The target was a DUF3010 family protein from Photobacterium, possibly a single domain: MKIFAVELKGNEAFLCLLSLNQGMFSIPDCRSQKLVLNNAFDNEQMRHFQKTFQKLVEDYQVEKVVIKTRETRGKQAGSAESFKMETAIQLIQDLDVAFISNADIKQKLKHNPLSIDFRGTGLRQFQENAFVAGYAFLSK

The starting binder was an antibody Fv: VH: EVQLVESGGGLVQPGGSLRLSCAASGFTFSRYTMVWVRQAPGKGLEWVAFIIASSDDTYYADTMKGRFTISRDNSKNTLYLQMNSLRAEDTAVYYCTRLIELIQLLDVWGQGTLVTVSS VL: DIQMTQSPSSLSASVGDRVTITCSASSSVDHIYWYQQKPGKSPKPWIYRTSNLESGVPSRFSGSGSGTDFTLTISSLQPEDFATYYCQHFDGNSITFGQGTKVEIK

Modelled complex:
């Protein structure tokens, strides 16, 4: 299964392409490590974000998008832009979107510790949370 | 310190059998895919088999299928290679190595154990 | 299975020379790996995911390439670099090595 793991933070979507085939994890190449929503009050910027994301899903033959959840209320709530980006992704036609919480990630990592330091992956540092979310989602 | 130590090599006649062992230390053995690679004298590296950590599924190079069996005992931190119907072309140094699945790297190698198949 | 062909099979070079070793895959691959082996020793991981140097590998080494064609380059050959270098690919079901390139002192 090839997935696109996503962390939505501020006006940025951090991306990580991950694959699990026959019990074997891999990190396929991806041309984009993040997408930026420049102005969430501009309809064309929202459509451009959605179209760009959809293009990545199609080009890399992604089977499922996994979004790391965030709080909707309170001091640590996600930005308004993050929920707009999430909605734009959810509304892409025929796209399978799943969600994973911090609690689920923590539980999965407890039973499935990472075998390497994140720095050894070759991913950008800002992708770490997306990577860990995707790894946890694919783990048993 | 991460270590892999092979044993069980030796001189064996054609048609014979031999079981290689690889003792692992310094890491959580059960979490890693383990691999056998061999090298005939004066020749290049040749993959033999691997066993996946999460499923214990086994994979073999075509030339070893049906003759060799990879297995592991996680309670003993030991990888095995059962070699049957041995031929002269199986003469090689056999290496145990660890696969880092996420980056697909063979990062730790043992010193190797020599198997000689000769009359 | 994907075949990995290294070129040249061997080369002689002097200390200070720039050395390039190639690895060609029979079909497109995402990444390849490089291992260094000295006589009588086990292979050592050297370059992973095409261009990432393993810990302790000198910066004079570099890896590059995409598709079917990949290279290992030594910018200024040193005495400790005389070894055999193997490329490798992992396709999820099998592991394939190139035949090796021996780098010898001229």
């Amino acid at each position: 299964m090839k997935i696109f793991a996503v962390e939505l933070k501020g006006n940025e979507a951090f991306l990580c392409l991950l694959s699990l085939n026959q019990g074997m994890f891999s990190i396929p190449d991806c041309r984009s490590q993040k997408l930026v929503l420049n102005n969430a009050f501009d309809n064309e910027q929202m459509r451009h974000f959605q179209k760009t994301f959809q293009k990545l899903v199609e080009d890399y033959q992604v089977e499922k998008v996994v979004i790391k959840t965030r709080e909707t209320r309170g001091k640590q709530a996600g930005s308004a832009e993050s929920f707009k980006m999430e909605t734009a992704i959810q509304l892409i036609q025929d796209l399978d979107v799943a969600f994973i919480s911090n609690a689920d990630i923590k539980q999965k990592l407890k039973h499935n510790p990472l075998s390497i330091d994140f720095r050894g992956t070759g991913l950008r540092q800002f992708q770490e949370n997306a990577f860990v979310a995707g790894y946890a989602f694919l783990s048993k | 310190e991460v270590q892999l130590v092979e044993s069980g090599g030796g001189l064996v006649q054609p048609g014979g059998s031999l079981r290689l062992s690889c003792a692992a230390s310094g890491f959580t053995f059960s979490r890693y895919t383990m691999v056998w690679v061999r090298q005939a004298p004066g020749k290049g590296l040749e993959w033999v088999a691997f066993i996946i950590a999460s499923s214990d599924d086994t994979y073999y190079a075509d030339t070893m299928k049906g003759r060799f069996t990879i297995s592991r005992d996680n309670s003993k931190n030991t990888l095995y290679l059962q070699m049957n119907s041995l031929r002269a072309e199986d003469t090689a140094v056999y290496y145990c190595t660890r696969l880092i699945e996420l980056i697909q790297l063979l990062d730790v190698w043992g010193q190797g154990t020599l198997v000689t198949v000769s009359s | 299975d994907i075949q990995m062909t290294q070129s040249p099979s061997s080369l002689s070079a002097s200390v200070g020379d720039r050395v390039t070793i190639t690895c060609s895959a029979s079909s497109s691959v995402d990444h390849i790996y490089w291992y260094q082996q000295k006589p009588g020793k086990s292979p050592k991981p050297w370059i992973y995911r095409t261009s990432n140097l393993e810990s302790g590998v000198p910066s004079r080494f570099s890896g590059s390439g995409s598709g079917t064609d990949f290279t290992l380059t030594i910018s200024s050959l040193q005495p400790e670099d005389f070894a055999t270098y193997y490329c490798q690919h992992f396709d999820g079901n099998s592991i394939t090595f190139g035949q090796g390139t021996k780098v010898e002192i001229k």

The site spanned the target's strand residues Met24 and Phe25, the flanking loops, a loop containing Ser115 and Ile116, and helical residues including Gly120, Thr121 and Phe131. Binder residues are marked HC (heavy chain) or LC (light chain), and unmarked residues are the target's. Numbering is sequential along each chain. All structures and binding effects were computed, not measured, and may be mistaken.

## Mutant 1: LC position 30

Lysine in place of LC Asp30, in CDR-L1, greatly decreased predicted affinity. The aspartate had only grazed Asp29. A positive charge might seem a better neighbour, but the mutant had no reliable pose, and the loss went unexplained.

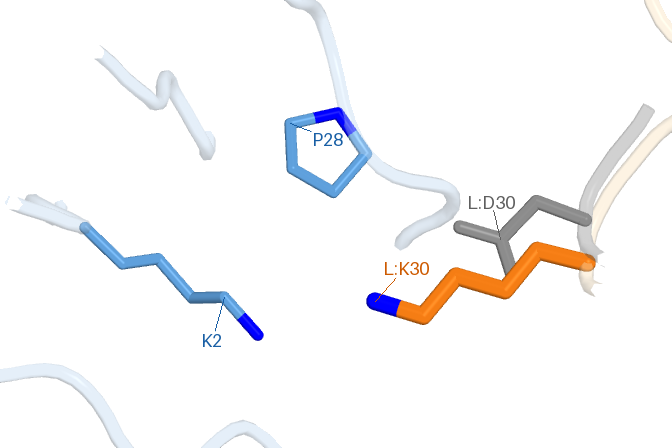
Lysine in place of LC Asp30 near Lys2 and Pro28, with the old side chain gray, the new one orange and target residues blue. Here and below, any dashes link polar atoms that lie close in one sampled model; some don't hold up in repeat predictions, and the text doesn't count them.

## Mutant 2: HC position 99

With aspartate in place of HC Leu99, in CDR-H3, the design ranked far worse. The leucine had rested against Met24, and the mutant could not be placed confidently. A carboxylate was probably costly beside that nonpolar side chain.

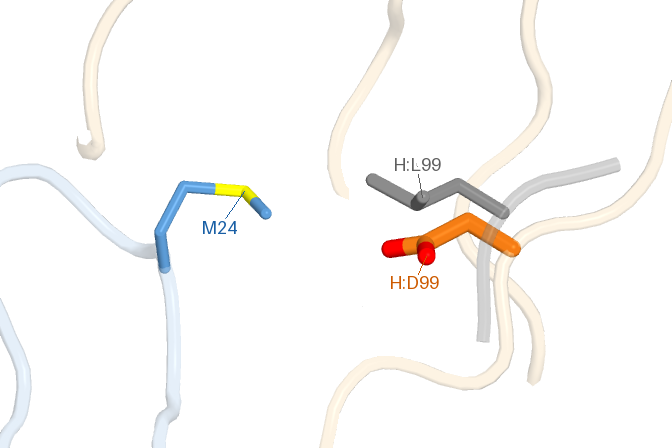
Aspartate in place of HC Leu99, with Met24.

## Mutant 3: HC positions 32 and 102

Asparagine in place of HC Tyr32 and lysine in place of HC Leu102 made binding less likely, by the model. The tyrosine in CDR-H1 had lain against Ser115, and the leucine in CDR-H3 against Phe25, Ile116 and Phe131. No dependable pose emerged. Charge in that hydrophobic cluster was a plausible cause, although neither substitution was tested alone.

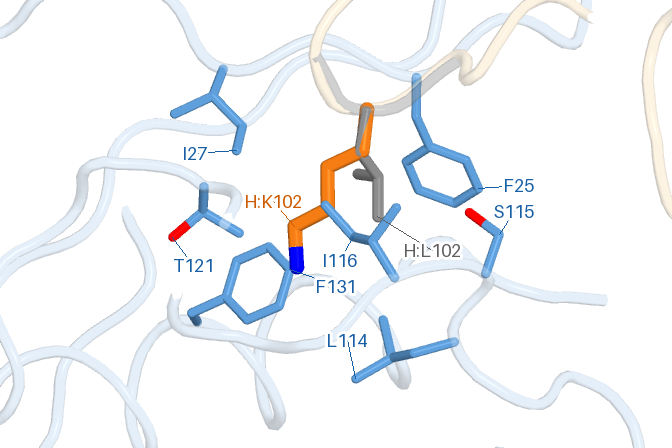
Lysine in place of HC Leu102, laid onto the earlier pose, near Phe25, Ile116 and Phe131.

## Mutant 4: LC position 48

Asparagine in place of the framework residue LC Tyr48 was far inferior by the score. The tyrosine had hydrogen-bonded to the Gly120 backbone. The mutant's pose was uncertain, but asparagine was probably too short to bridge that gap.

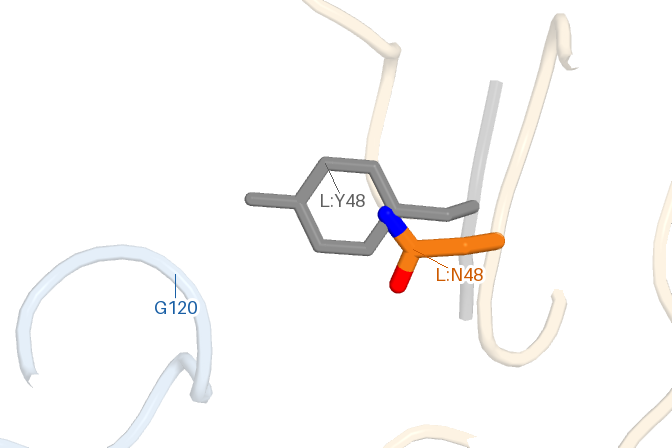
Asparagine in place of LC Tyr48, with Gly120.

## Mutant 5: HC position 101

Aspartate in place of HC Glu101, in CDR-H3, greatly increased predicted affinity, giving a new best design so far. Glutamate had simply leaned on Met24. Aspartate kept that contact, added packing against Phe25 and hydrogen-bonded to its backbone. Being one methylene shorter, it apparently set the same charge at a better distance from the strand.

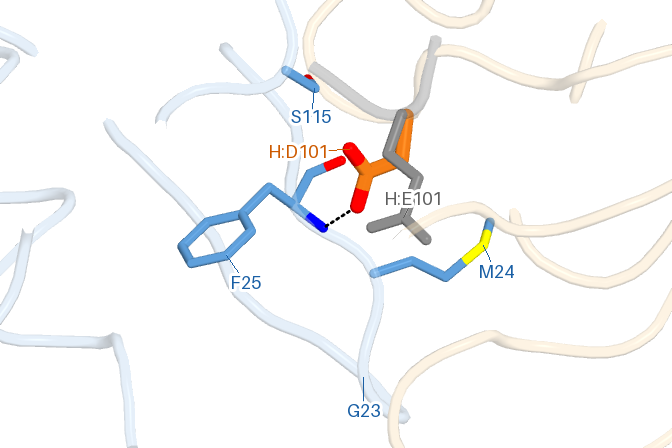
Aspartate in place of HC Glu101, beside Met24 and Phe25.

## Mutant 6: HC positions 52 and 55

A mutant with methionine in place of HC Ile52 and tyrosine in place of HC Ser55 ranked far worse than mutant 5. Methionine retained the contacts with Gly23 and Met24. Tyrosine packed against and hydrogen-bonded to Lys140, whereas serine had only brushed Gln22. However, HC Ser54 lost its bond to the Gly23 backbone and HC Leu102 left Ile27, suggesting that added bulk in CDR-H2 shifted the fit.

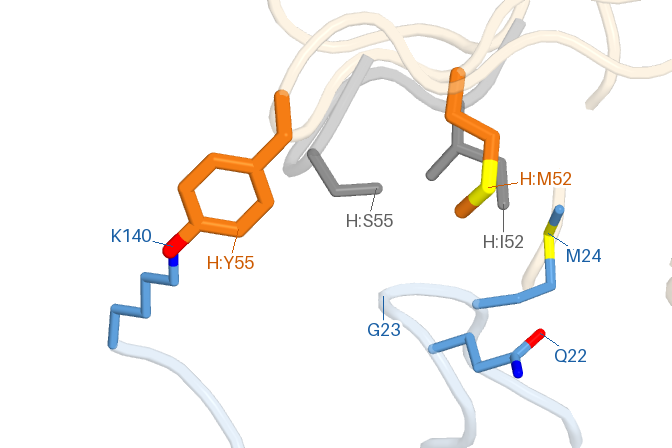
Methionine in place of HC Ile52 and tyrosine in place of HC Ser55, near Gly23, Met24 and Lys140.

## Mutant 7: HC position 32 and LC position 31

Phenylalanine in place of both HC Tyr32 and LC His31 was superior to mutant 5 by the score, and both substitutions were kept. HC Phe32 still lay against Ser115 but gave up a bond to its backbone. LC Phe31, in CDR-L1, lost histidine's bond to Asp29 and covered both Pro28 and Asp29. HC Phe50 gained packing on Met24 and LC Arg49 on Ile27, although the arginine's salt bridge with Asp29 disappeared. Together, the nonpolar gains seemed to outweigh the polar losses.

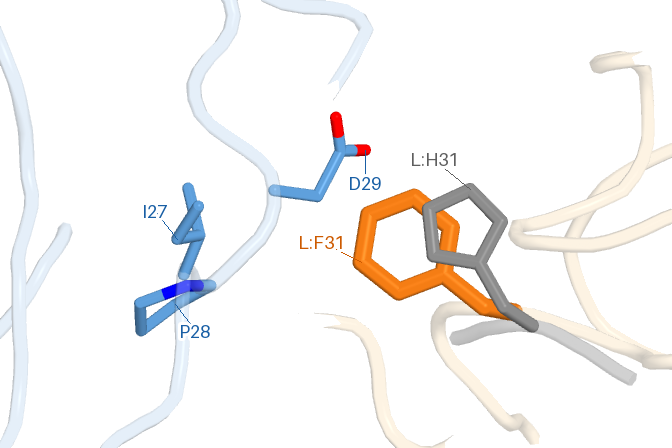
Phenylalanine in place of LC His31, beside Ile27, Pro28 and Asp29.

## Mutant 8: LC position 49

Predicted affinity fell below that of mutant 7 with asparagine in place of LC Arg49, in CDR-L2. Arginine had lain along Ile27 and bonded to its backbone, while asparagine merely skimmed Thr121. Packing of LC Phe31 on Pro28 and LC Tyr48 on Gly120 also vanished. Arginine's reach therefore appeared to matter even without the salt bridge.

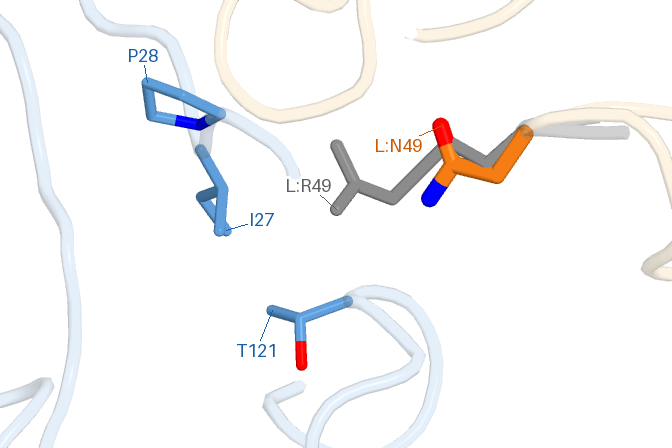
Asparagine in place of LC Arg49, near Ile27, Pro28 and Thr121.

## Mutant 9: HC positions 55 and 59

Glycine in place of HC Ser55 and lysine in place of HC Tyr59, both in CDR-H2, ranked better than mutant 7 and gave the best design so far. Glycine made no lasting contact, and lysine only grazed Gln22, to which tyrosine had hydrogen-bonded. HC Ile52 and HC Ser54 both lost Gly23. These losses did not explain the improvement.

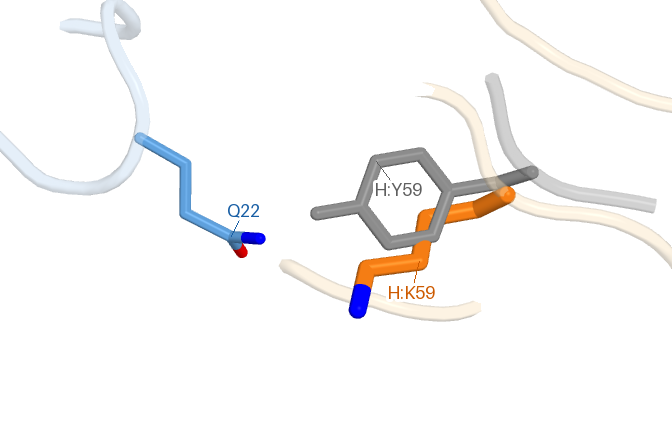
Lysine in place of HC Tyr59, with Gln22.

## Mutant 10: HC position 59 and LC position 30

Serine in place of HC Lys59, with arginine in place of LC Asp30, was much less likely to bind than mutant 9, by the model. Serine lost the faint Gln22 contact. Arginine replaced a like-charge approach to Asp29 with a salt bridge, packed on Pro28 and bonded to the Ile27 backbone. Despite other new contacts, LC Phe31 lost both Pro28 and Asp29, and HC Ile103 lost Thr121. Arginine may have displaced its aromatic neighbour, though its effect was not isolated.

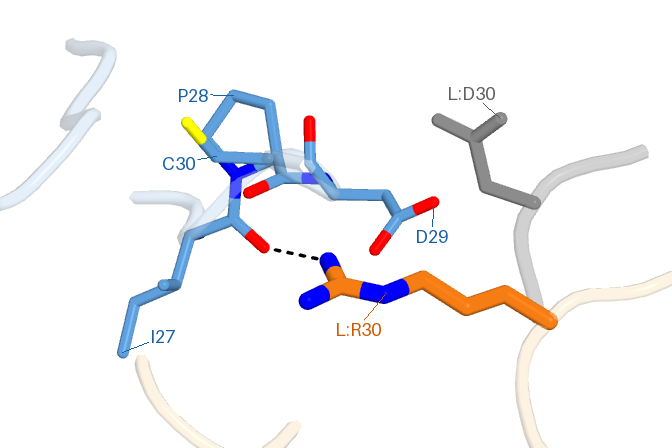
Arginine in place of LC Asp30, beside Ile27, Pro28 and Asp29.

## Mutant 11: HC position 52 and LC position 90

Leucine in place of HC Ile52 and histidine in place of LC Phe90, in CDR-L3, decreased predicted affinity relative to mutant 9. Both positions still touched Met24, and leucine added Gly23, but HC Leu102 lost Ile116. Either the altered branching or the more polar ring could have loosened the fit.

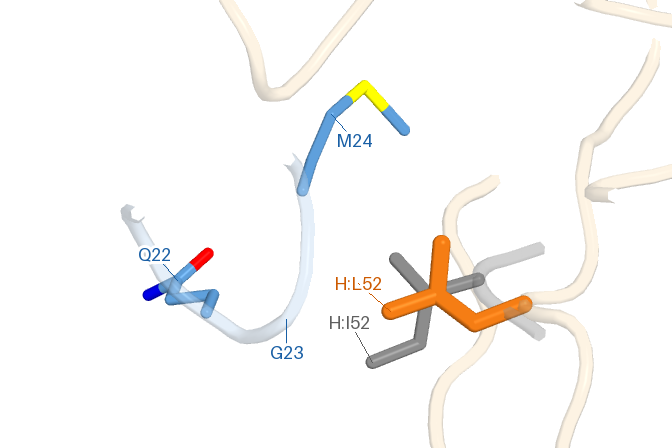
Leucine in place of HC Ile52, near Gln22, Gly23 and Met24.

## Mutant 12: HC position 103

With histidine in place of HC Ile103, in CDR-H3, the design was far inferior to mutant 9 by the score. Histidine kept isoleucine's contacts with Ile116 and Thr121, added Asp117 and Gly120, and bonded to the Asp117 backbone. Meanwhile, the backbone bond of LC Tyr48 moved from Gly120 to Arg119, and HC Phe32 left Ser115. Despite its extra contacts, the ring probably crowded its neighbours.

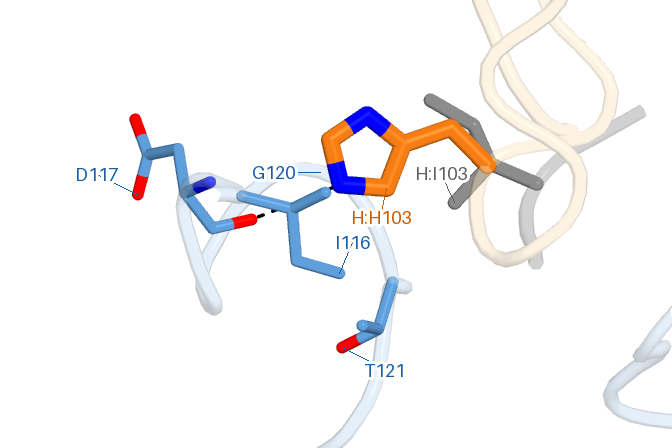
Histidine in place of HC Ile103, among Ile116, Asp117, Gly120 and Thr121.

## Mutant 13: HC positions 31 and 59

Aspartate in place of HC Arg31, in CDR-H1, and tyrosine in place of HC Lys59 ranked worse than mutant 9. Arginine had lightly touched His111, Asn112 and Pro113, whereas aspartate held no contact. Tyrosine restored the Gln22 bond, but HC Ile103 lost Ile116. The restored bond evidently did not offset the other changes.

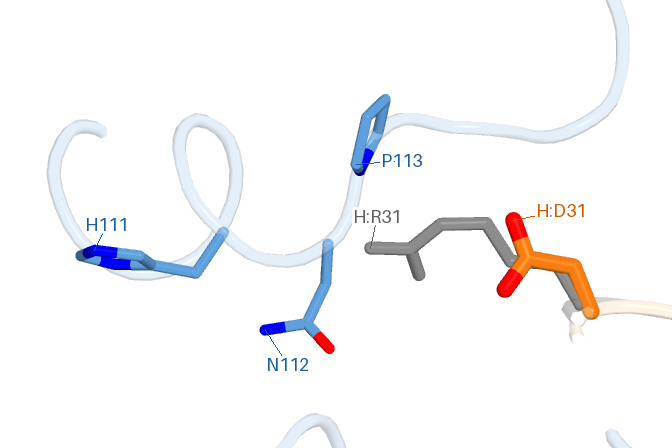
Aspartate in place of HC Arg31, near His111, Asn112 and Pro113.

## Mutant 14: HC position 103 and LC position 49

Phenylalanine in place of HC Ile103 and alanine in place of LC Arg49 sharply decreased predicted affinity against mutant 9. No trustworthy pose was found. Alanine could not supply arginine's bond to Ile27, and a ring may again have fitted poorly beside Ile116 and Thr121. Either could have been responsible.

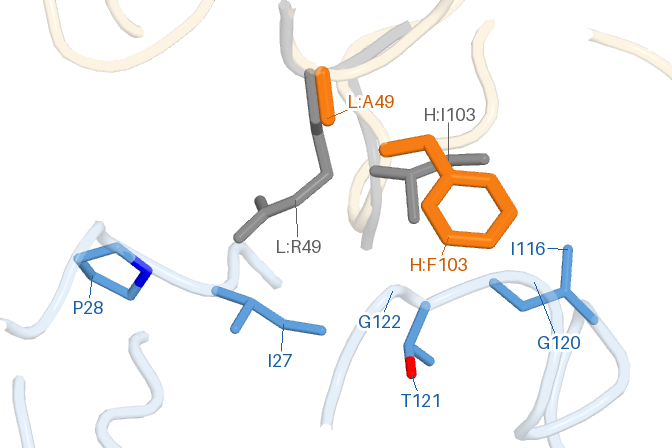
Phenylalanine in place of HC Ile103 and alanine in place of LC Arg49, laid onto the earlier pose, near Ile27, Ile116 and Thr121.

## The final design

Mutant 9 was the best overall, with a confidently modelled interface, and ranked far better than the start. It carried HC Phe32, HC Gly55, HC Asp101, HC Lys59 and LC Phe31.

Its sequence was: VH: EVQLVESGGGLVQPGGSLRLSCAASGFTFSRFTMVWVRQAPGKGLEWVAFIIASGDDTKYADTMKGRFTISRDNSKNTLYLQMNSLRAEDTAVYYCTRLIDLIQLLDVWGQGTLVTVSS VL: DIQMTQSPSSLSASVGDRVTITCSASSSVDFIYWYQQKPGKSPKPWIYRTSNLESGVPSRFSGSGSGTDFTLTISSLQPEDFATYYCQHFDGNSITFGQGTKVEIK

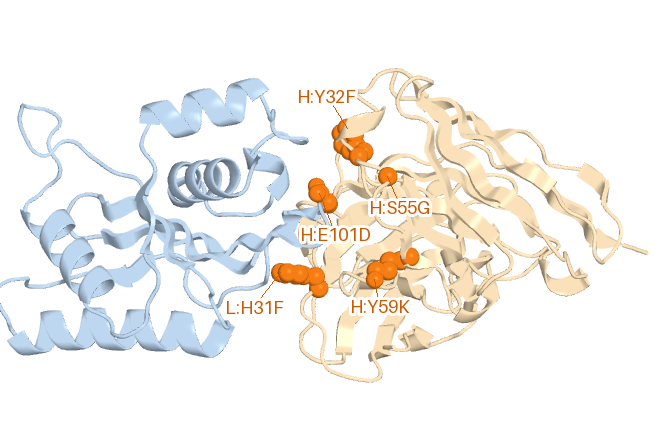
The final complex, with the target pale blue, the binder pale orange and side chains differing from the start as orange spheres.

The predictions favored a largely nonpolar interface secured by bonds to the target's backbone. HC Asp101 bonded to Phe25 and gave the only gain traced to a single substitution, while the long LC Tyr48 and LC Arg49 reached Gly120 and Ile27. Aliphatic HC Ile100, HC Leu102 and HC Ile103 gathered around Ile116, with the leucine also meeting Phe25 and Phe131. HC Phe50, HC Ile52 and LC Phe90 covered Met24, and phenylalanines at HC 32 and LC 31 lay on Ser115 and Pro28.

The predictions disfavored aspartate at HC 99, shorter side chains at LC 48 or LC 49, rings at HC 103 and positive charge at LC 30. Designs with lysine at HC 102 or added bulk in CDR-H2 also ranked worse, although those substitutions came in pairs. A salt bridge to Asp29 appeared dispensable, and new polar contacts did not pay when established packing was lost.